Biochemist: The target is a probable phosphoglycerate mutase from an unclassified Streptomyces.

Target sequence: MWTRPSSHLVRRLVSVFSSPLIRAMRTAELAGLTGVQPDPDLVEWDYGGYEGLTAEQIQESRPGWDLWRDGVVAGGTDRPGEQLQQVAARTDAVLDRIRPLLGEGDVAVVAHGHLARVLTVRWLGLDASAACLLGHPHPGTLSFLAVEHGQPVISAWNVP

Starting binder: MKKPLFSKDDEYDPTNLEALMGNLFFFSKYKRKEKNENYLTDEDAYEIYLTAKEKAEEEVKKKQ

Structure prediction before any mutation:
């Protein structure tokens, strides 16, 4: 059990959802969050056959390759790969679980860079392809998604 | 993008901050300027994030 100066702040969260991946669950633990609910819809984009490669490596055989435009190719059985619309569908499922809770209090989510960009544009009501317009959120940064005058907004993005 | 695409996390790597941490997000129905028992201010959320980041940095340091 963690004891912290900010431990009373985590009790204000009505729910905490996290990707079940170790790095996300560990982030929630280090933040002192409790009651964490693993949500498989929050795992990172399944990059399929491009898993473990950099963009430069992919571009050696596909010049100009871009994830948002070109997507991924199938990998092995355990890495079939996801296209943008599949990632968008599971971010929509997450948002459907979050929205009803927001009348009761704030919700924390721990996820991953590409998934988070899609989740955010879907929160805004934009087509998933708009995710290419958001800067990649680095680990250990703060993002805050809110509502102003009935409109979903990004209140803070990728704050160091 | 200079970093490998990794969607799995078979090996948690406490010597690498990016491999150690995920991304923390907060959702709120209201943008607020004042402290409230049920809702975080931006400063409150920042304290939670900063706590996680400081502890992650300590773990990376210990494993080096």
């Amino acid at each position: 059990m963690w004891t912290r100066p900010s431990s009373h702040l985590v009790r204000r969260l009505v729910s905490v959802f996290s990707s079940p991946l170790i790095r996300a669950m560990r982030t929630a633990e280090l933040a002192g969050l409790t009651g964490v609910q693993p949500d498989p819809d929050l795992v990172e984009w399944d990059y399929g056959g491009y898993e473990g490669l950099t963009a430069e490596q992919i571009q050696e055989s596909r010049p100009g390759w871009d994830l948002w435009r070109d997507g991924v190719v199938a990998g092995g059985t355990d890495r079939p790969g996801e296209q943008l619309q599949q990632v968008a569908a599971r971010t929509d499922a997450v948002l459907d679980r979050i929205r009803p809770l927001l009348g009761e209090g704030d919700v924390a989510v721990v996820a991953h860079g590409h998934l988070a960009r899609v989740l955010t544009v879907r929160w805004l009501g934009l087509d998933a392809s708009a995710a290419c317009l958001l800067g990649h959120p680095h680990p250990g940064t703060l993002s805050f998604l809110a509502v102003e005058h009935g409109q979903p907004v990004i209140s803070a993005w990728n704050v160091p | 993008m200079k970093k490998p695409l990794f969607s799995k996390d078979d090996e948690y790597d406490p010597t690498n901050l990016e491999a150690l941490m995920g991304n923390l997000f907060f959702f709120s129905k209201y943008k607020r300027k004042e402290k409230n028992e049920n809702y975080l201010t931006d400063e409150d959320a920042y304290e939670i994030y900063l706590t996680a980041k400081e502890k992650a940095e300590e773990e990376v340091k210990k494993k080096q």

Structural biologist: All structures and effects on binding here are computational predictions, not measurements.

Biochemist: What happens with aspartate in place of the binder's Leu5 and lysine in place of its Gly22?

Structural biologist: Both sit in loops, Leu5 against target Tyr47 and Gly22 hydrogen-bonded to target Arg23 and Thr27. The pair is predicted to be tolerated, so the starting design remains the template. Lys22 adds packing but approaches the target's positive Arg23, effects that may cancel.

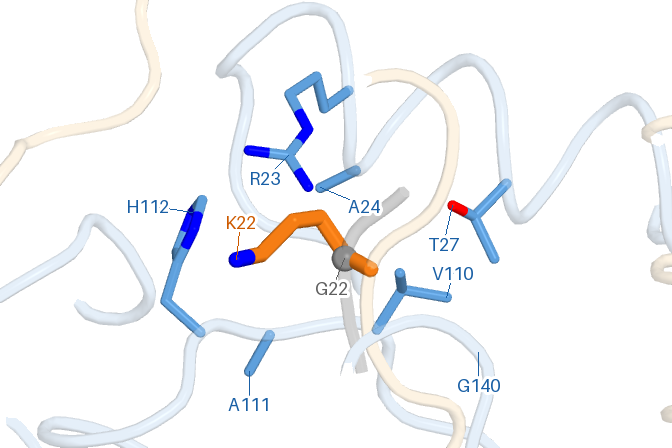
Lysine (orange) in place of Gly22 (gray), with target Arg23, Ala24 and His112 (blue). Here and below, any dashes link polar atoms that lie close in one sampled model; the text goes by what most predictions agree on, which may be fewer bonds.

Biochemist: And tyrosine in place of Asp42, with histidine in place of Tyr49?

Structural biologist: In the binder's helix, Asp42 touches target Phe144, and Tyr49 spans target Gly140 to Leu142 and Pro160. This variant is predicted to be highly advantageous and becomes the template. Tyr42 covers target Leu142, Phe144 and Ala156, a nonpolar patch that probably suits a ring better than a charge. His49 keeps most of the old contacts; either mutation could contribute.

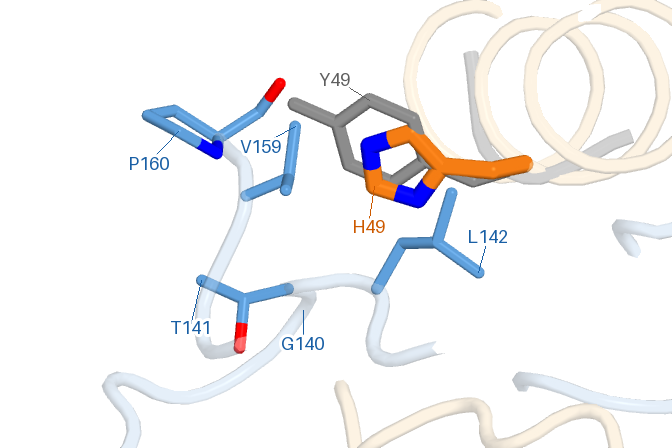
Histidine in place of Tyr49, with target Thr141, Leu142 and Pro160.

Biochemist: What about glycine in place of Ala19 and tryptophan in place of Phe25?

Structural biologist: Loop residue Ala19 grazes target Arg23, while Phe25, on the binder's strand, meets target Val109, Ala116 and Trp157. The mutations are predicted to be harmless but are not kept. Trp25 trades packing on target Val109 for Pro137, perhaps an even exchange.

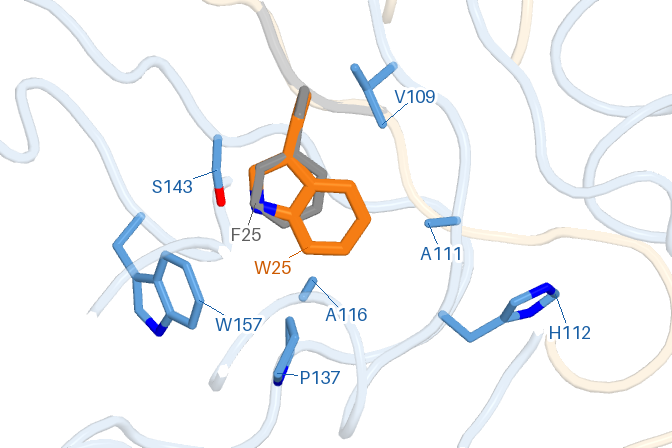
Tryptophan in place of Phe25, with target Val109, Pro137 and Trp157.

Biochemist: Suppose it is methionine in place of Phe25, plus lysine in place of Asn38?

Structural biologist: Phe25 occupies that same pocket, and loop residue Asn38 only skims the target around Glu104. The result is computed to be favorable, and both join the template. Met25 reaches target Ala116 and Leu119, while Lys38 rests on target Glu104 and bonds to the Gly103 backbone. A flexible pocket residue, a better anchored loop, or both may help.

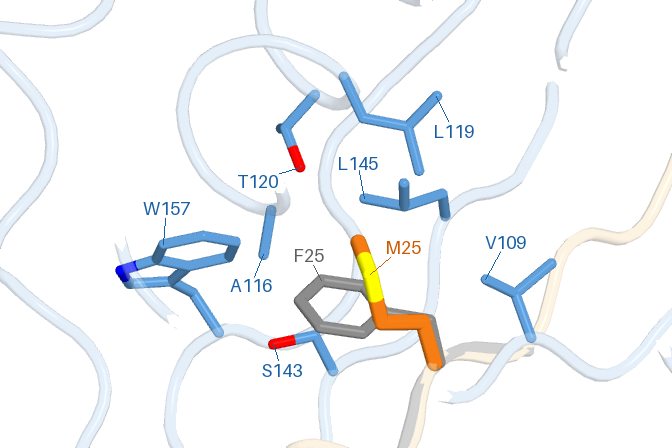
Methionine in place of Phe25, with target Ala116 and Leu119.

Biochemist: Take asparagine in place of Pro4, leucine in place of Lys29, isoleucine in place of Asn36 and arginine in place of Tyr39.

Structural biologist: These loop residues contact target Gly52, Leu102, Arg12 and Asp106, respectively. The set is predicted to be harmful. Arg39 gains a salt bridge to target Asp106, but positions 4 and 36 largely let go, which may outweigh it.

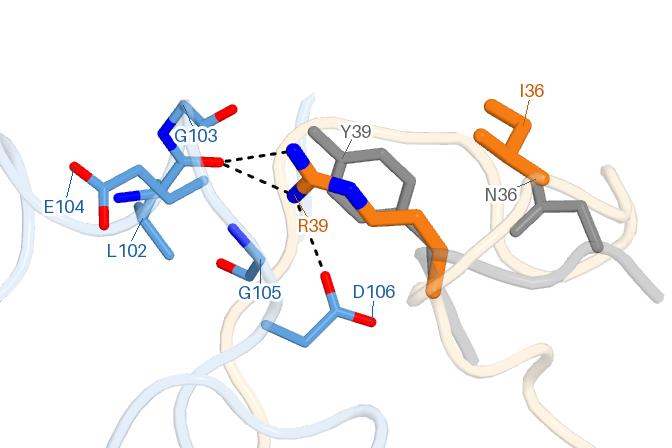
Arginine in place of Tyr39 and isoleucine in place of Asn36, with target Leu102 through Asp106.

Biochemist: How about tryptophan in place of both Phe6 and Lys55?

Structural biologist: Loop residue Phe6 lies against target Gly52, and helix residue Lys55 against target Leu30. This is computed to be unfavorable. Trp55 adds target Trp2 and Arg4, but Trp6 makes little contact, so the larger ring may fit that loop poorly.

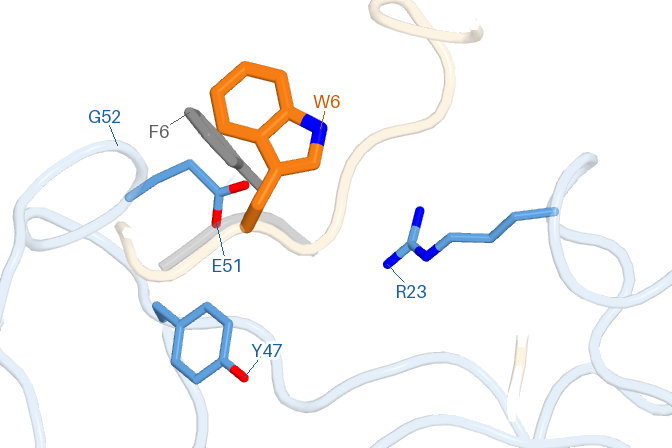
Tryptophan in place of Phe6, with target Tyr47, Glu51 and Gly52.

Biochemist: And phenylalanine in place of Tyr12, with tyrosine in place of His49?

Structural biologist: From its loop, Tyr12 touches target Ile22, Arg23 and Arg26; His49 bonds to the target's Pro160 backbone. The pair is predicted to be damaging. Phe12 retains only target Ile22, and Tyr49 bonds to target Gly140 instead. Either change could be responsible.

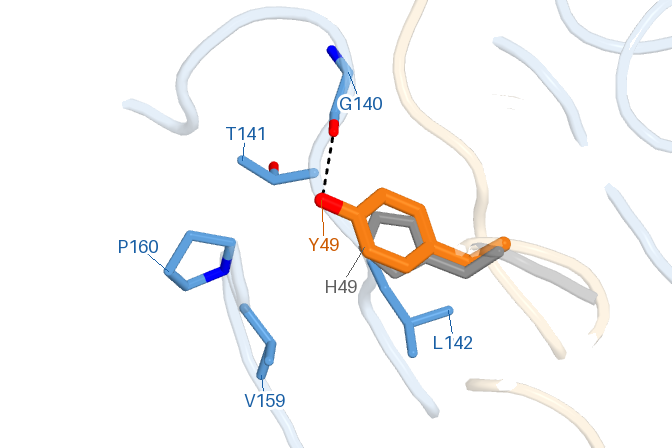
Tyrosine in place of His49, with target Gly140 and Pro160.

Biochemist: What of aspartate in place of Ser7, and phenylalanine in place of Tyr12, Met21 and Leu24?

Structural biologist: Ser7 hydrogen-bonds to target Glu51, Tyr12 and Met21 touch target Ile22 and Gly140, and strand residue Leu24 meets target Leu142. The variant is predicted to be severely damaging. Phe21 and Phe24 gain contacts, but positions 7 and 12 disengage. The target's Glu44 and Glu51 plausibly repel Asp7.

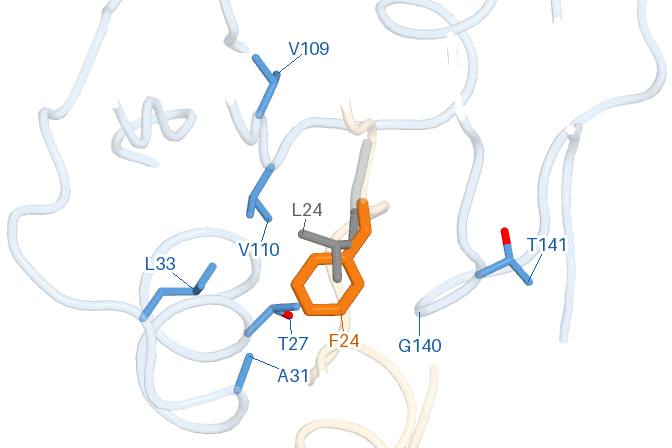
Phenylalanine in place of Leu24, with target Thr27, Ala31 and Val110.

Biochemist: Consider tyrosine in place of Met1, leucine in place of Phe6, threonine in place of Ser28 and valine in place of Thr51.

Structural biologist: Met1 touches target His136, Phe6 target Gly52, and strand residue Ser28 target Asp106; Thr51 in the helix hardly engages. These are predicted to be tolerated, leaving the template unchanged. Thr28 preserves the hydrogen bond to target Asp106, probably because it retains a hydroxyl, and Val51 picks up target Arg4 and Pro5.

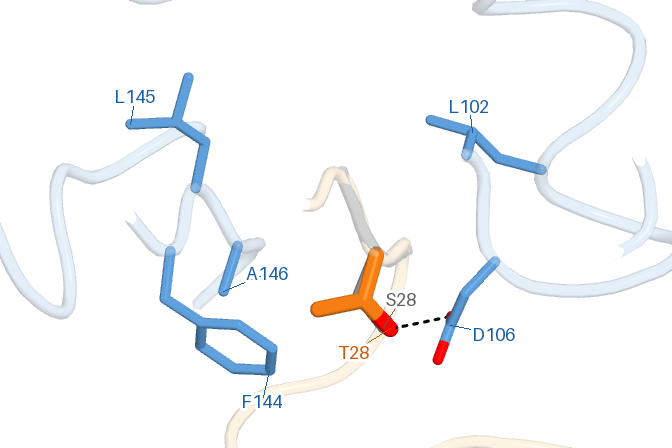
Threonine in place of Ser28, with target Asp106, Phe144 and Ala146.

Biochemist: What about serine in place of His49 and valine in place of Ala52?

Structural biologist: His49 sits against target Thr141, Leu142 and Pro160, and its helix neighbor Ala52 against target Leu30 and Ala31. The outcome is computed to be unfavorable. Val52 keeps the same partners, whereas Ser49 seems too short to reach those of histidine.

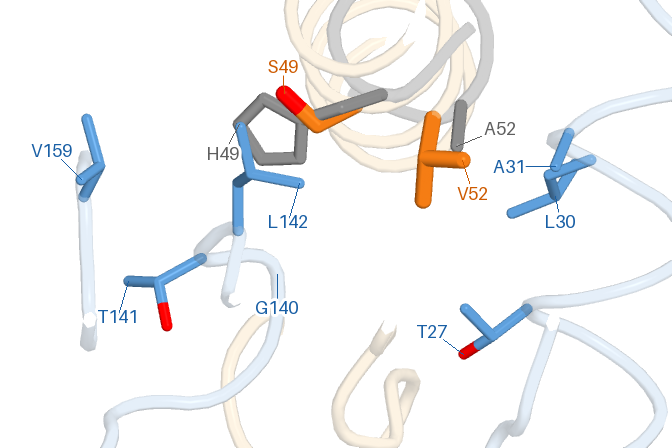
Serine in place of His49 and valine in place of Ala52, with target Leu30, Ala31 and Leu142.

Biochemist: And histidine in place of Leu20, tyrosine in place of Phe26, glutamate in place of Asp44 and glutamine in place of Lys55?

Structural biologist: Loop residue Leu20 makes little contact, while strand residue Phe26 nestles among target Leu13, Ala108, Leu142 and Phe144. In the helix, Asp44 pairs with target Arg12 and Lys55 touches target Leu30. The combination is predicted to be very harmful. Their contacts scarcely change and do not explain it, though burying the Tyr26 hydroxyl among nonpolar groups could be costly.

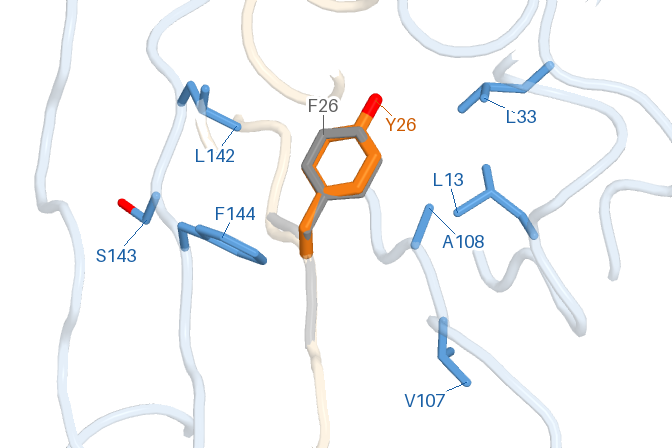
Tyrosine in place of Phe26, with target Leu13, Ala108 and Phe144.

Biochemist: How does serine in place of Lys8 fare, with aspartate in place of Tyr42?

Structural biologist: Loop residue Lys8 contacts target Arg23 and Arg79, and Tyr42 covers the target's Phe144 patch. This variant is predicted to be harmful. Ser8 finds hydrogen bonds to target Glu51 and Arg79, but nearby loop contacts shift, and Asp42 nearly leaves the patch. Both may matter.

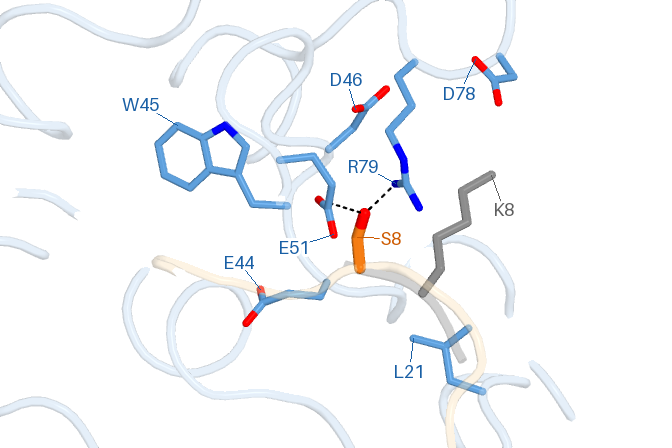
Serine in place of Lys8, with target Glu44, Glu51 and Arg79.

Biochemist: Take methionine in place of Leu5, isoleucine in place of Ser7, phenylalanine in place of Met21 and tyrosine in place of His49.

Structural biologist: Leu5 bonds to the target backbone at Gly52 and Leu53; the others contact target Glu51, Gly140 and Pro160, respectively. The set is computed to be unfavorable. Phe21 packs more widely, but positions 5, 7 and 49 lose their former hydrogen bonds, a plausible cost.

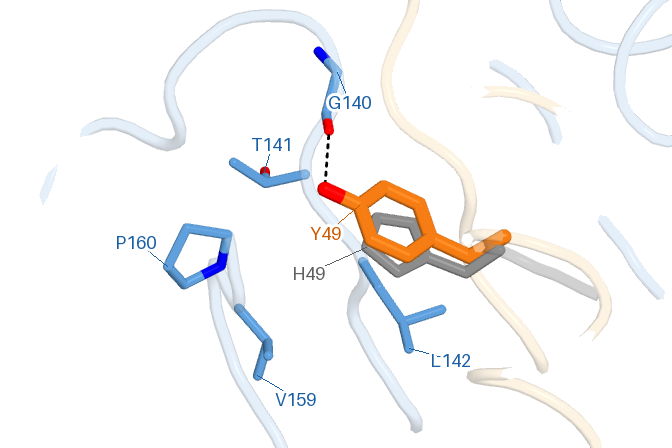
Tyrosine in place of His49, with target Gly140, Leu142 and Pro160.

Biochemist: What of lysine in place of Pro4, alanine in place of Gly22, isoleucine in place of Phe27 and glutamate in place of Asp44?

Structural biologist: Pro4 touches target Gly52 and Thr54, Gly22 bonds to target Arg23, and Asp44 pairs with target Arg12. Strand residue Phe27 sits among target Leu95, Ile98 and Trp123. The variant is predicted to be helpful and becomes the template. Lys4 meets target Leu53, Ala22 leans on target Arg23 and Ala24, Ile27 shifts toward target Leu102, and Glu44 keeps the salt bridge. The fit may be snugger, but no single mutation can be credited.

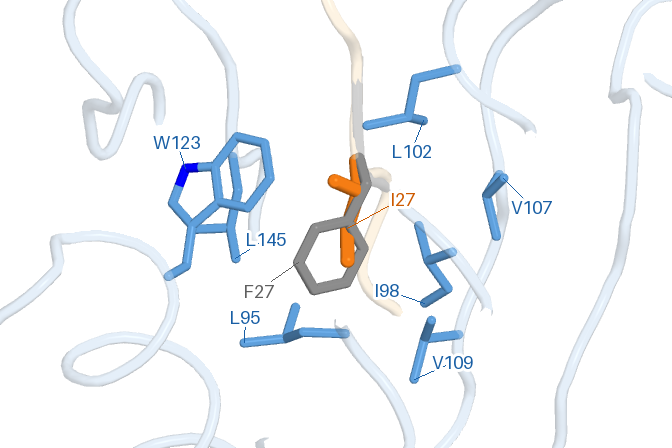
Isoleucine in place of Phe27, with target Ile98, Leu102 and Trp123.

Biochemist: And serine in place of Lys8, with methionine in place of Leu24?

Structural biologist: Lys8 still contacts target Arg23 and Arg79, and Leu24 pairs with the target backbone at Thr141 and Ser143. This is predicted to be damaging. Met24 keeps that pairing, while Ser8 again trades target Arg23 for Glu51 and neighboring contacts rearrange, possibly seating the loop less well.

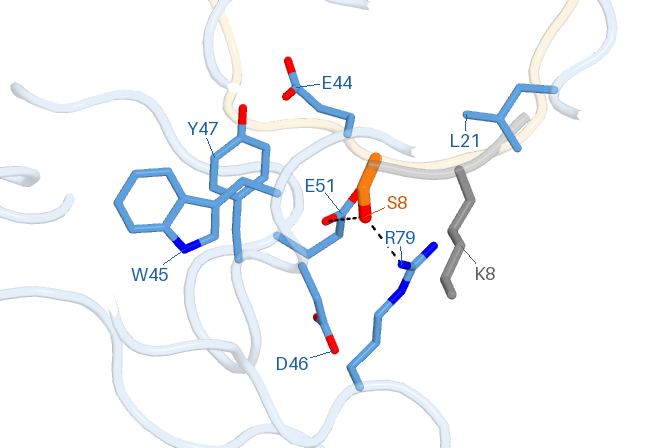
Serine in place of Lys8, with target Tyr47, Glu51 and Arg79.

Biochemist: What about proline in place of Lys8 and asparagine in place of Lys38?

Structural biologist: Lys8 has those same partners, and Lys38 holds target Gly103 and Glu104. The pair is computed to be unfavorable. Pro8 moves to target Leu21, Glu44 and His112, binder Ser7 loses a hydrogen bond to target Glu51, and Asn38 hardly engages. Either loop may be less secure.

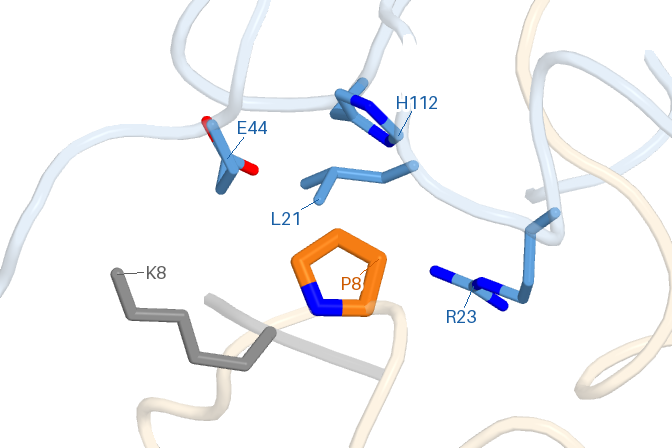
Proline in place of Lys8, with the old binder overlaid on the new pose, near target Leu21, Glu44 and His112.

Biochemist: Which design is best overall?

Structural biologist: The template carrying Lys4, Ala22, Met25, Ile27, Lys38, Tyr42, Glu44 and His49, which is computed to be far more favorable than the start.

Final binder: MKKKLFSKDDEYDPTNLEALMANLMFISKYKRKEKNEKYLTYEEAYEIHLTAKEKAEEEVKKKQ

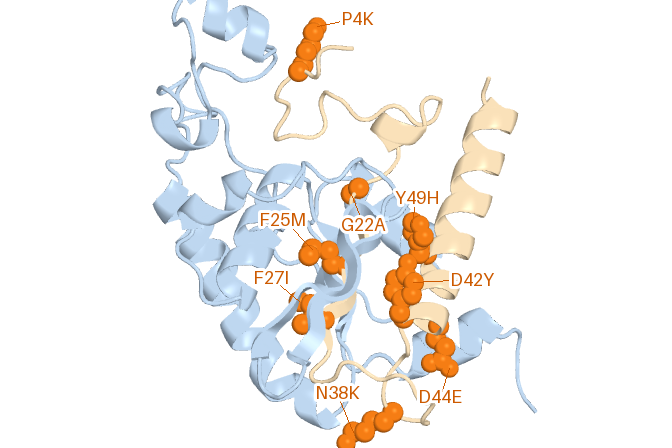
The final complex, with the target pale blue, the binder pale orange and side chains that differ from the start as orange spheres.

Biochemist: So what does this target want from a binder?

Structural biologist: The predictions favor a strand, binder residues 23 to 28, whose backbone pairs with target Val107 to Ala111 and Thr141 to Leu145. Its hydrophobic side chains are methionine at 25, phenylalanine at 26 and isoleucine at 27, followed by a small hydroxyl group at 28. On the binder's helix, they favor tyrosine at 42 over the nonpolar patch, an acid at 44 facing target Arg12, and histidine at 49 reaching target Pro160. In its loops, they favor Ser7, Lys8, Tyr12 and Lys38.

They lean against aspartate at binder positions 7 and 42, tyrosine at 26, and replacing Lys8 or His49, although each warning comes from combined mutations. Extra bulk that adds contacts is not predicted to help when existing anchors are lost along with it.